Target, a dinitrogenase iron-molybdenum cofactor biosynthesis protein from Thermodesulfobacteriota (possibly one domain of it): MTRKTIAVPSMHPGGLDAMRAGHFGHCDVFTLVSVENNEIKDITIVENPPHTQGGCIGPVNTLYSNGAHALIVGGIGMRPLMGFRQYGIDVYYGPQGETVREVVDLLLRGELELIGDHQVCGGGGRMM

Starting binder, a nanobody: QVQLQESGGGLVQPGGSLRLSCAASGSVSGISEMGWYRQVPGKERELVATIRLFGLIIFADSARGRFTISRGNAKNTVYLQMNNLKPEDTAVYYCWSGLPGRIFADTWGQGTQVTVSS

The two are predicted to dock like this:
């Protein structure tokens, strides 16, 4: 398995032990987790762009420019979802209450599913 | 399905150059990233370089400055220009493609041998 970068919207300060942000557009930072051969190799913390209002296109461009191959979210609106799809960045649904490490481990075990169009309005104040 | 076909490998003297080409065929409309890995017998495949849809390029440190990667006009072909080749560059070079929706599913070519020998 080749090296991949997994983005996880995170509460400050980010990192593997940080709690995930509940909504894509309202995170303090993104934790970018490098994985290879089914193992976590390193991390990078990227600031959520200061201009973003509720998870629009700015963060999509930022994550692409930082090499993200996938994103794990608890919720996402249709507009940013379409942006990720155009860049070829996969968007997975991750359950709430997990740390960054825990949801990345779930992804590595194949336990998360890609978000479908019908899931974009799926929970608790998340953007469509 | 996507099929990848490499060409351009061969025997070259140290300090020489080779250009590898890879053509993708089949269901190519979903290809988001293409590139090259290499493998010395008994070792794991290692990254050489990749290029993404909008031109983001990643090089291994060993390739930086000596190799360049580009995509063809139709974006279903990738080229690796290898300059100043060294004996440690001897390996099988594999074309590689990443697909959206299958982040951990890699597509590989059959490989082309590059031998750098005096």
């Amino acid at each position: 398995m080749t090296r991949k970068t997994i983005a996880v919207p995170s509460m400050h300060p980010g990192g593997l032990d940080a709690m995930r942000a509940g909504h894509f557009g309202h995170c303090d930072v993104f934790t970018l987790v490098s994985v290879e051969n089914n193992e976590i190799k390193d991390i990078t913390i990227v600031e959520n762009p200061p201009h973003t209002q509720g998870g629009c296109i700015g963060p999509v461009n930022t994550l692409y420019s930082n090499g993200a191959h996938a994103l794990i979210v608890g919720g996402i609106g249709m507009r940013p979802l379409m942006g990720f799809r155009q860049y070829g960045i996969d968007v997975y649904y991750g359950p709430q209450g997990e740390t960054v490490r825990e949801v990345v481990d779930l992804l590595l075990r194949g336990e998360l599913e890609l978000i479908g169009d019908h899931q974009v309005c799926g929970g608790g104040g998340r953007m469509m | 399905q996507v099929q990848l076909q490499e060409s351009g490998g061969g025997l070259v003297q140290p300090g020489g150059s080779l250009r590898l080409s890879c053509a993708a065929s089949g269901s190519v409309s979903g290809i988001s990233e293409m590139g090259w890995y290499r493998q010395v017998p008994g070792k794991e495949r290692e990254l050489v370089a990749t290029i993404r849809l909008f031109g983001l390029i990643i090089f291994a440190d060993s390739a930086r400055g000596r190799f360049t990667i580009s995509r063809g006009n139709a974006k279903n072909t990738v080229y690796l220009q290898m300059n100043n080749l060294k004996p440690e560059d001897t390996a099988v070079y594999y074309c590689w493609s990443g697909l959206p929706g299958r982040i951990f599913a890699d597509t590989w070519g059959q490989g082309t041998q590059v031998t750098v020998s005096s």

The site took in the target's N-terminal residues M1, T2 and K4, a stretch from Y64 to A70, another from Y87 to Y92, and the helical L107 and L108. With each chain numbered sequentially, the binder's CDR1 met target H69, its CDR2 lay against target Y64, and its CDR3 spanned target G88, D90 and the N-terminus. Every structure and binding outcome here came from computation, not experiment.

The first variant, P100→A in CDR3, raised computed binding. The proline had rested against target G88, whereas alanine only grazed G88 and D90. Backbone hydrogen bonds appeared elsewhere, from binder L56 to target Y64 and from binder I103 to target D90, so removing the rigid ring may have let the binder settle more comfortably. This became the running best.

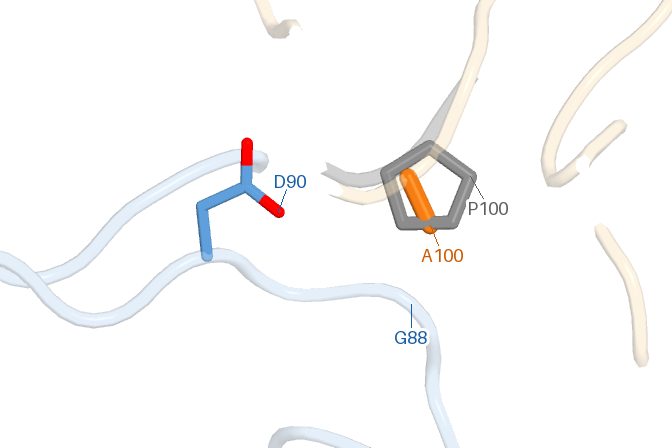
P100→A near target G88 and D90, with the old side chain gray, the new one orange and target residues blue. Dashes in these pictures mark polar contacts in a single prediction; the text follows the consensus of the predictions, so the two can differ.

With E33→N in CDR1, computed binding went down sharply. The glutamate had hydrogen-bonded to target H69. Asparagine is shorter and uncharged, and may have suited that neighborhood less well, but the variant could not be placed reliably enough to tell.

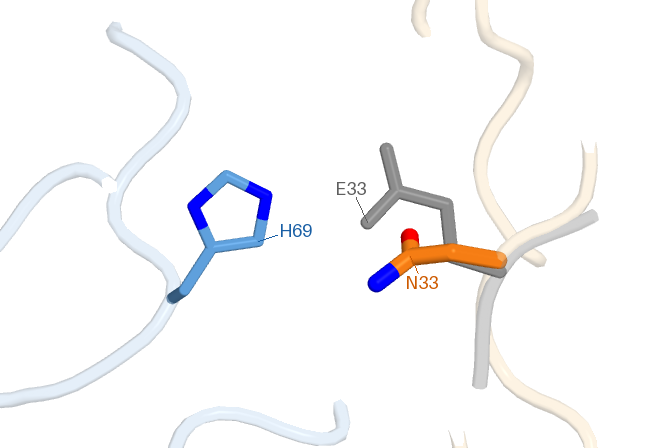
E33→N beside target H69.

E33→L/W96→D also sent computed binding far down. Leucine could not offer the glutamate's hydrogen bond to target H69, and in CDR3 a small, charged aspartate replaced a tryptophan that had lain against target T2. No trustworthy complex emerged, and the two effects could not be separated.

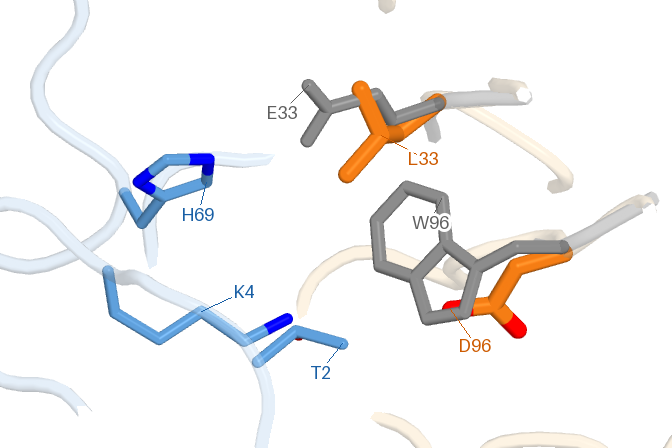
E33→L/W96→D laid onto the earlier design's pose, with target T2, K4 and H69.

Computed binding fell steeply with G55→I/A100→E. In CDR2, isoleucine brushed target Y64 no more than glycine had, while the new glutamate leaned on target G88. Binder Y37 gained a hydrogen bond to the backbone of target R3, but binder R52 stopped packing against target Y64, and the backbone bonds gained with A100 disappeared. A branched residue may have strained CDR2, or the glutamate may have been repelled by target D90.

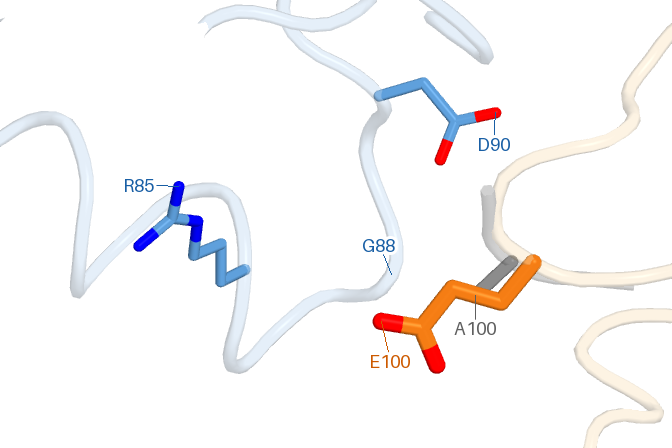
A100→E with target R85, G88 and D90.

R52→T, in CDR2, lowered computed binding. Arginine had packed against target Y64 and reached on to hydrogen-bond with the backbone of G67 and A68. Threonine packed and hydrogen-bonded at Y64 alone, and binder F54 and L56 lost their backbone bonds to that tyrosine. A framework hydrogen bond from binder E44 to target N37 went too. Arginine's reach seemed to help seat the whole loop.

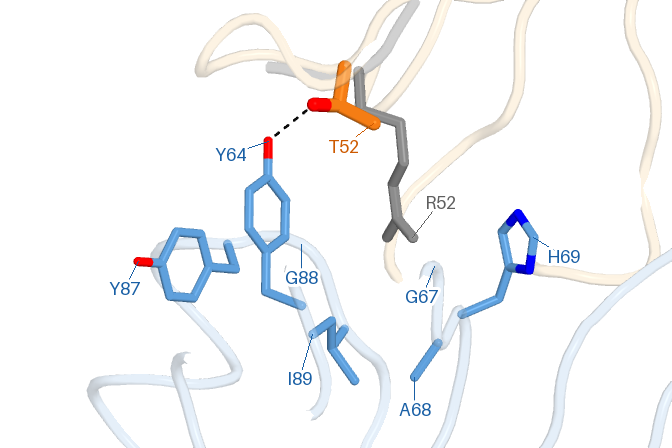
R52→T with target Y64, G67, A68 and H69.

For R52→N, the drop in computed binding was large, and the model found no dependable arrangement. Like threonine, asparagine is polar but probably too short to lie along target Y64 and still reach the backbone of G67 and A68.

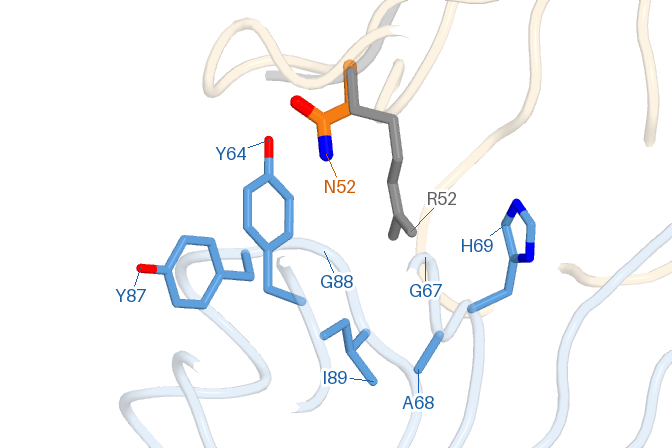
R52→N laid onto the earlier design's pose, with target Y64, G67, A68 and H69.

G101→K in CDR3 drove computed binding far down. The glycine had hydrogen-bonded through its backbone to target D90. Lysine might seem a natural partner for an aspartate, yet the variant's placement was uncertain. The loop may have needed glycine's small size or backbone freedom to approach so closely.

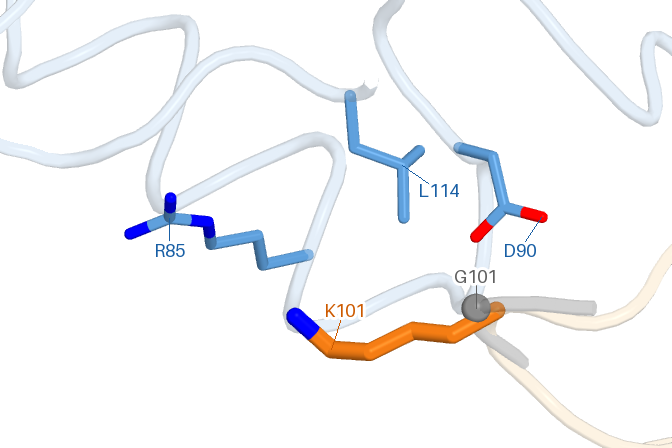
G101→K with target R85, D90 and L114.

The CDR3 pair F104→Y/D106→Y brought a steep fall in computed binding and no credible pose. F104 had nestled among target M1, K4, L107 and L108, while D106 had hydrogen-bonded to target T2 and formed a salt bridge with K4. The mutations put a hydroxyl into a largely greasy patch and removed the charge facing K4, and either could have been costly.

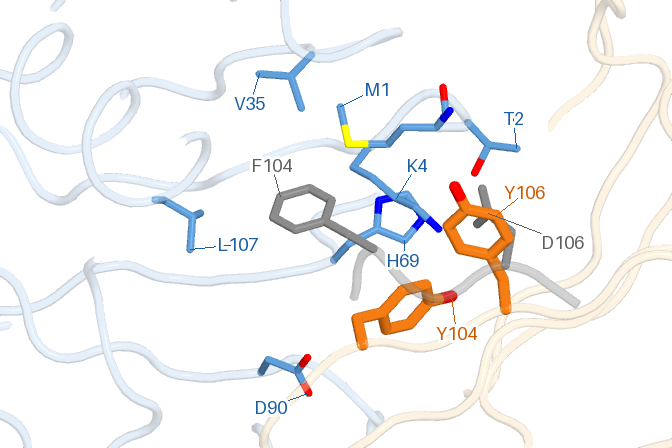
F104→Y/D106→Y laid onto the earlier design's pose, with target M1, T2, K4 and L107.

A100→K left computed binding about level. Like alanine, lysine only skimmed target G88 and D90, and it formed no salt bridge. The position apparently had room for a long side chain but no use for its positive charge, and A100 stayed.

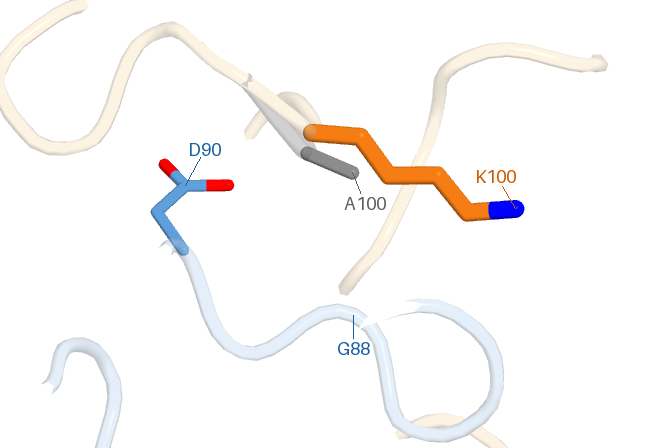
A100→K near target G88 and D90.

Computed binding went down with D106→H. Histidine kept only a faint contact with target T2, giving up the aspartate's hydrogen bonds to that threonine and its salt bridge with target K4. A compact, negatively charged group evidently suited this pairing of hydroxyl and amine better than a ring did.

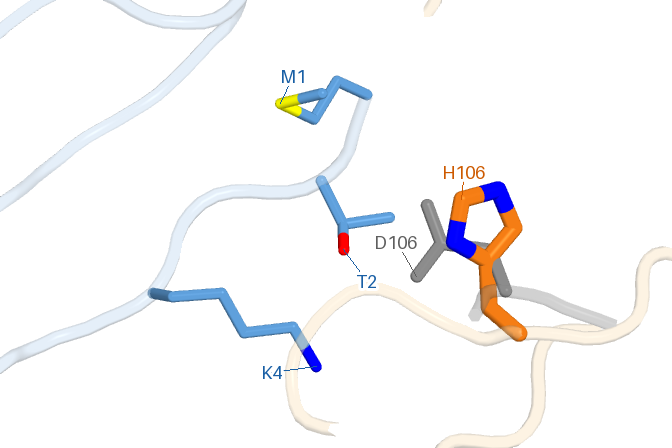
D106→H with target M1, T2 and K4.

F104→Y on its own cut computed binding sharply. Tyrosine hydrogen-bonded to the backbone of target L107 but lost the phenylalanine's packing against M1, K4, L107 and L108. Neighboring binder I103 lost its backbone bond to target K4 and its packing on H69, and binder F54 lost its backbone bond to target Y64. The added hydroxyl seemed to pull the ring out of its hydrophobic seat, which could also account for the F104→Y/D106→Y result.

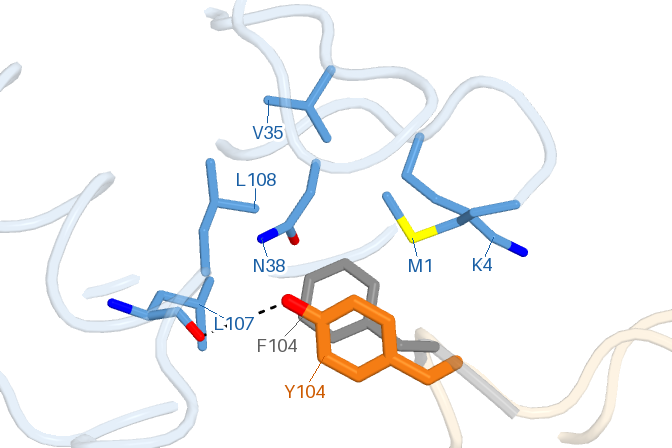
F104→Y with target M1, K4, V35, L107 and L108.

Under S32→Y in CDR1, computed binding declined. Serine had scarcely reached target G88, whereas tyrosine packed against G88 and H69, and binder I103 gained packing on target D90. These added contacts did not explain the decline, though the large ring may have been awkward to accommodate.

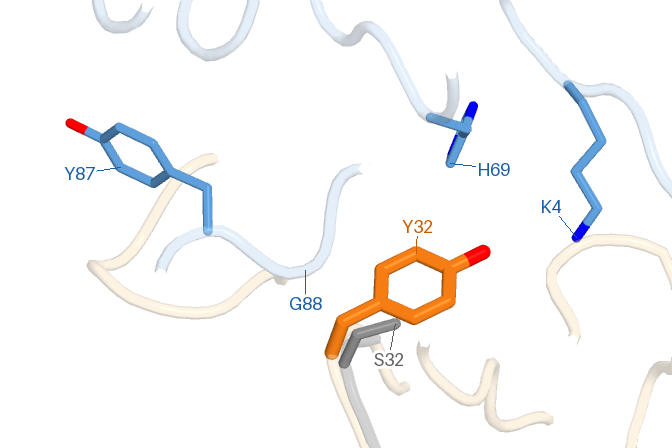
S32→Y with target K4, H69, Y87 and G88.

F54→G in CDR2 took computed binding up. Phenylalanine had packed against target Y64, Q86 and Y87 and made a backbone hydrogen bond to Y64, which glycine hardly contacted. Its neighbors took over: binder L53 and G55 formed backbone bonds to target Y64, and L53 packed against Y87. Glycine probably let the loop reshape around the tyrosine, outweighing the lost ring and the lost hydrogen bonds from binder E44 to target N37 and binder I103 to target D90. The running best now carried G54 and A100.

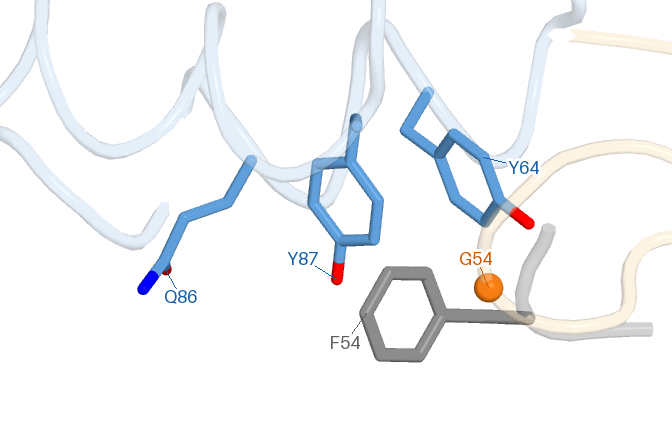
F54→G with target Y64, Q86 and Y87.

Computed binding rose with S32→V/G98→R. Valine turned serine's glancing contact with target G88 into packing. In CDR3, where glycine had made no lasting contact, arginine lay against target K4 and H69 and hydrogen-bonded to the backbone of G88. Binder R52 gained packing on target G67 and a hydrogen bond to H69, while binder E33 lost its own bond to H69 and binder W96 left target T2. The pair appeared to fill space around H69 and G88, though neither mutation could be credited alone. Both joined the running best.

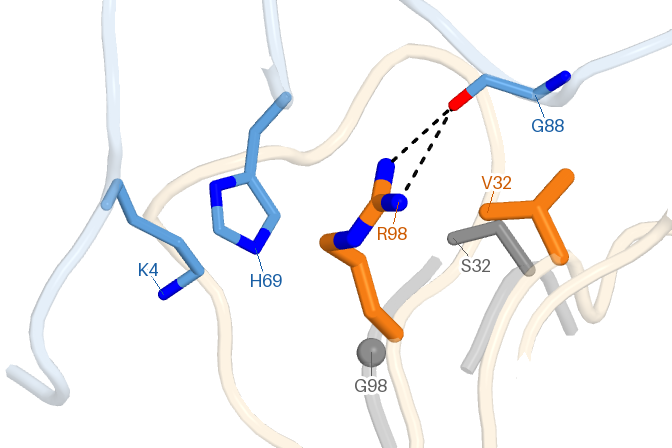
S32→V/G98→R with target K4, H69 and G88.

G55→K reduced computed binding. Lysine kept glycine's backbone hydrogen bond to target Y64, but binder L53 lost both its bond to Y64 and its packing against Y87. As the earlier variant containing G55→I had hinted, this turn seemed to depend on glycine's flexibility.

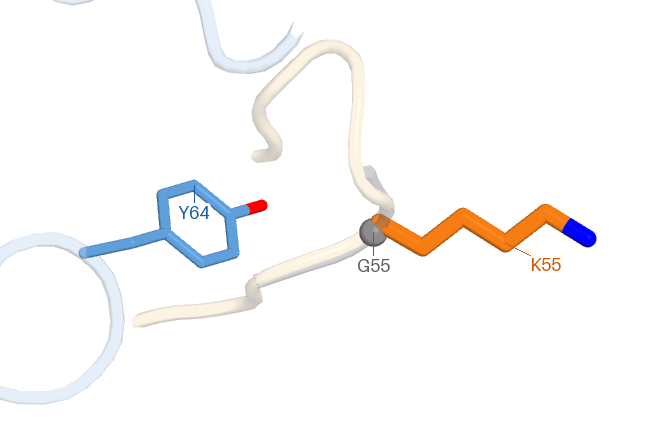
G55→K beside target Y64.

The best design overall combined S32→V/F54→G/G98→R/P100→A. Its computed binding stood far above that of the start, and its interface was predicted with confidence.

Final sequence: QVQLQESGGGLVQPGGSLRLSCAASGSVSGIVEMGWYRQVPGKERELVATIRLGGLIIFADSARGRFTISRGNAKNTVYLQMNNLKPEDTAVYYCWSRLAGRIFADTWGQGTQVTVSS

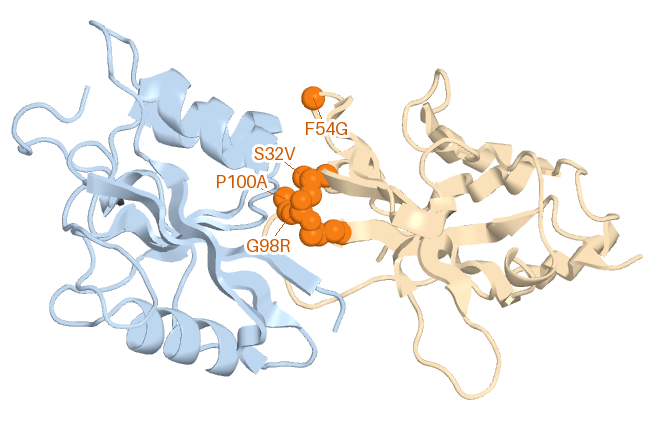
The final complex, with the target pale blue, the binder pale orange and side chains that differ from the start as orange spheres.

For this target, the predictions favored a CDR3 anchored by F104 in the hydrophobic patch of target M1, V35, L107 and L108, and by an acidic D106 facing target T2 and K4. Binder I103 added nonpolar packing on target K4, H69, A70 and Y92, and G101 set its backbone against target D90. In CDR2, they favored a long arginine at 52 reaching the backbone of target G67 and A68, with glycines at 54 and 55 while the loop's backbone bonded to target Y64. Binder V32 and R98 were favored as a pair around target H69 and G88, and alanine sufficed at binder position 100.

The predictions argued against a hydroxyl on the binder's ring at 104, a ring at 106, short polar residues at 52, lysine at 55 or 101, and tyrosine at 32. They also favored keeping binder E33, although its hydrogen bond to target H69 was absent from the final model.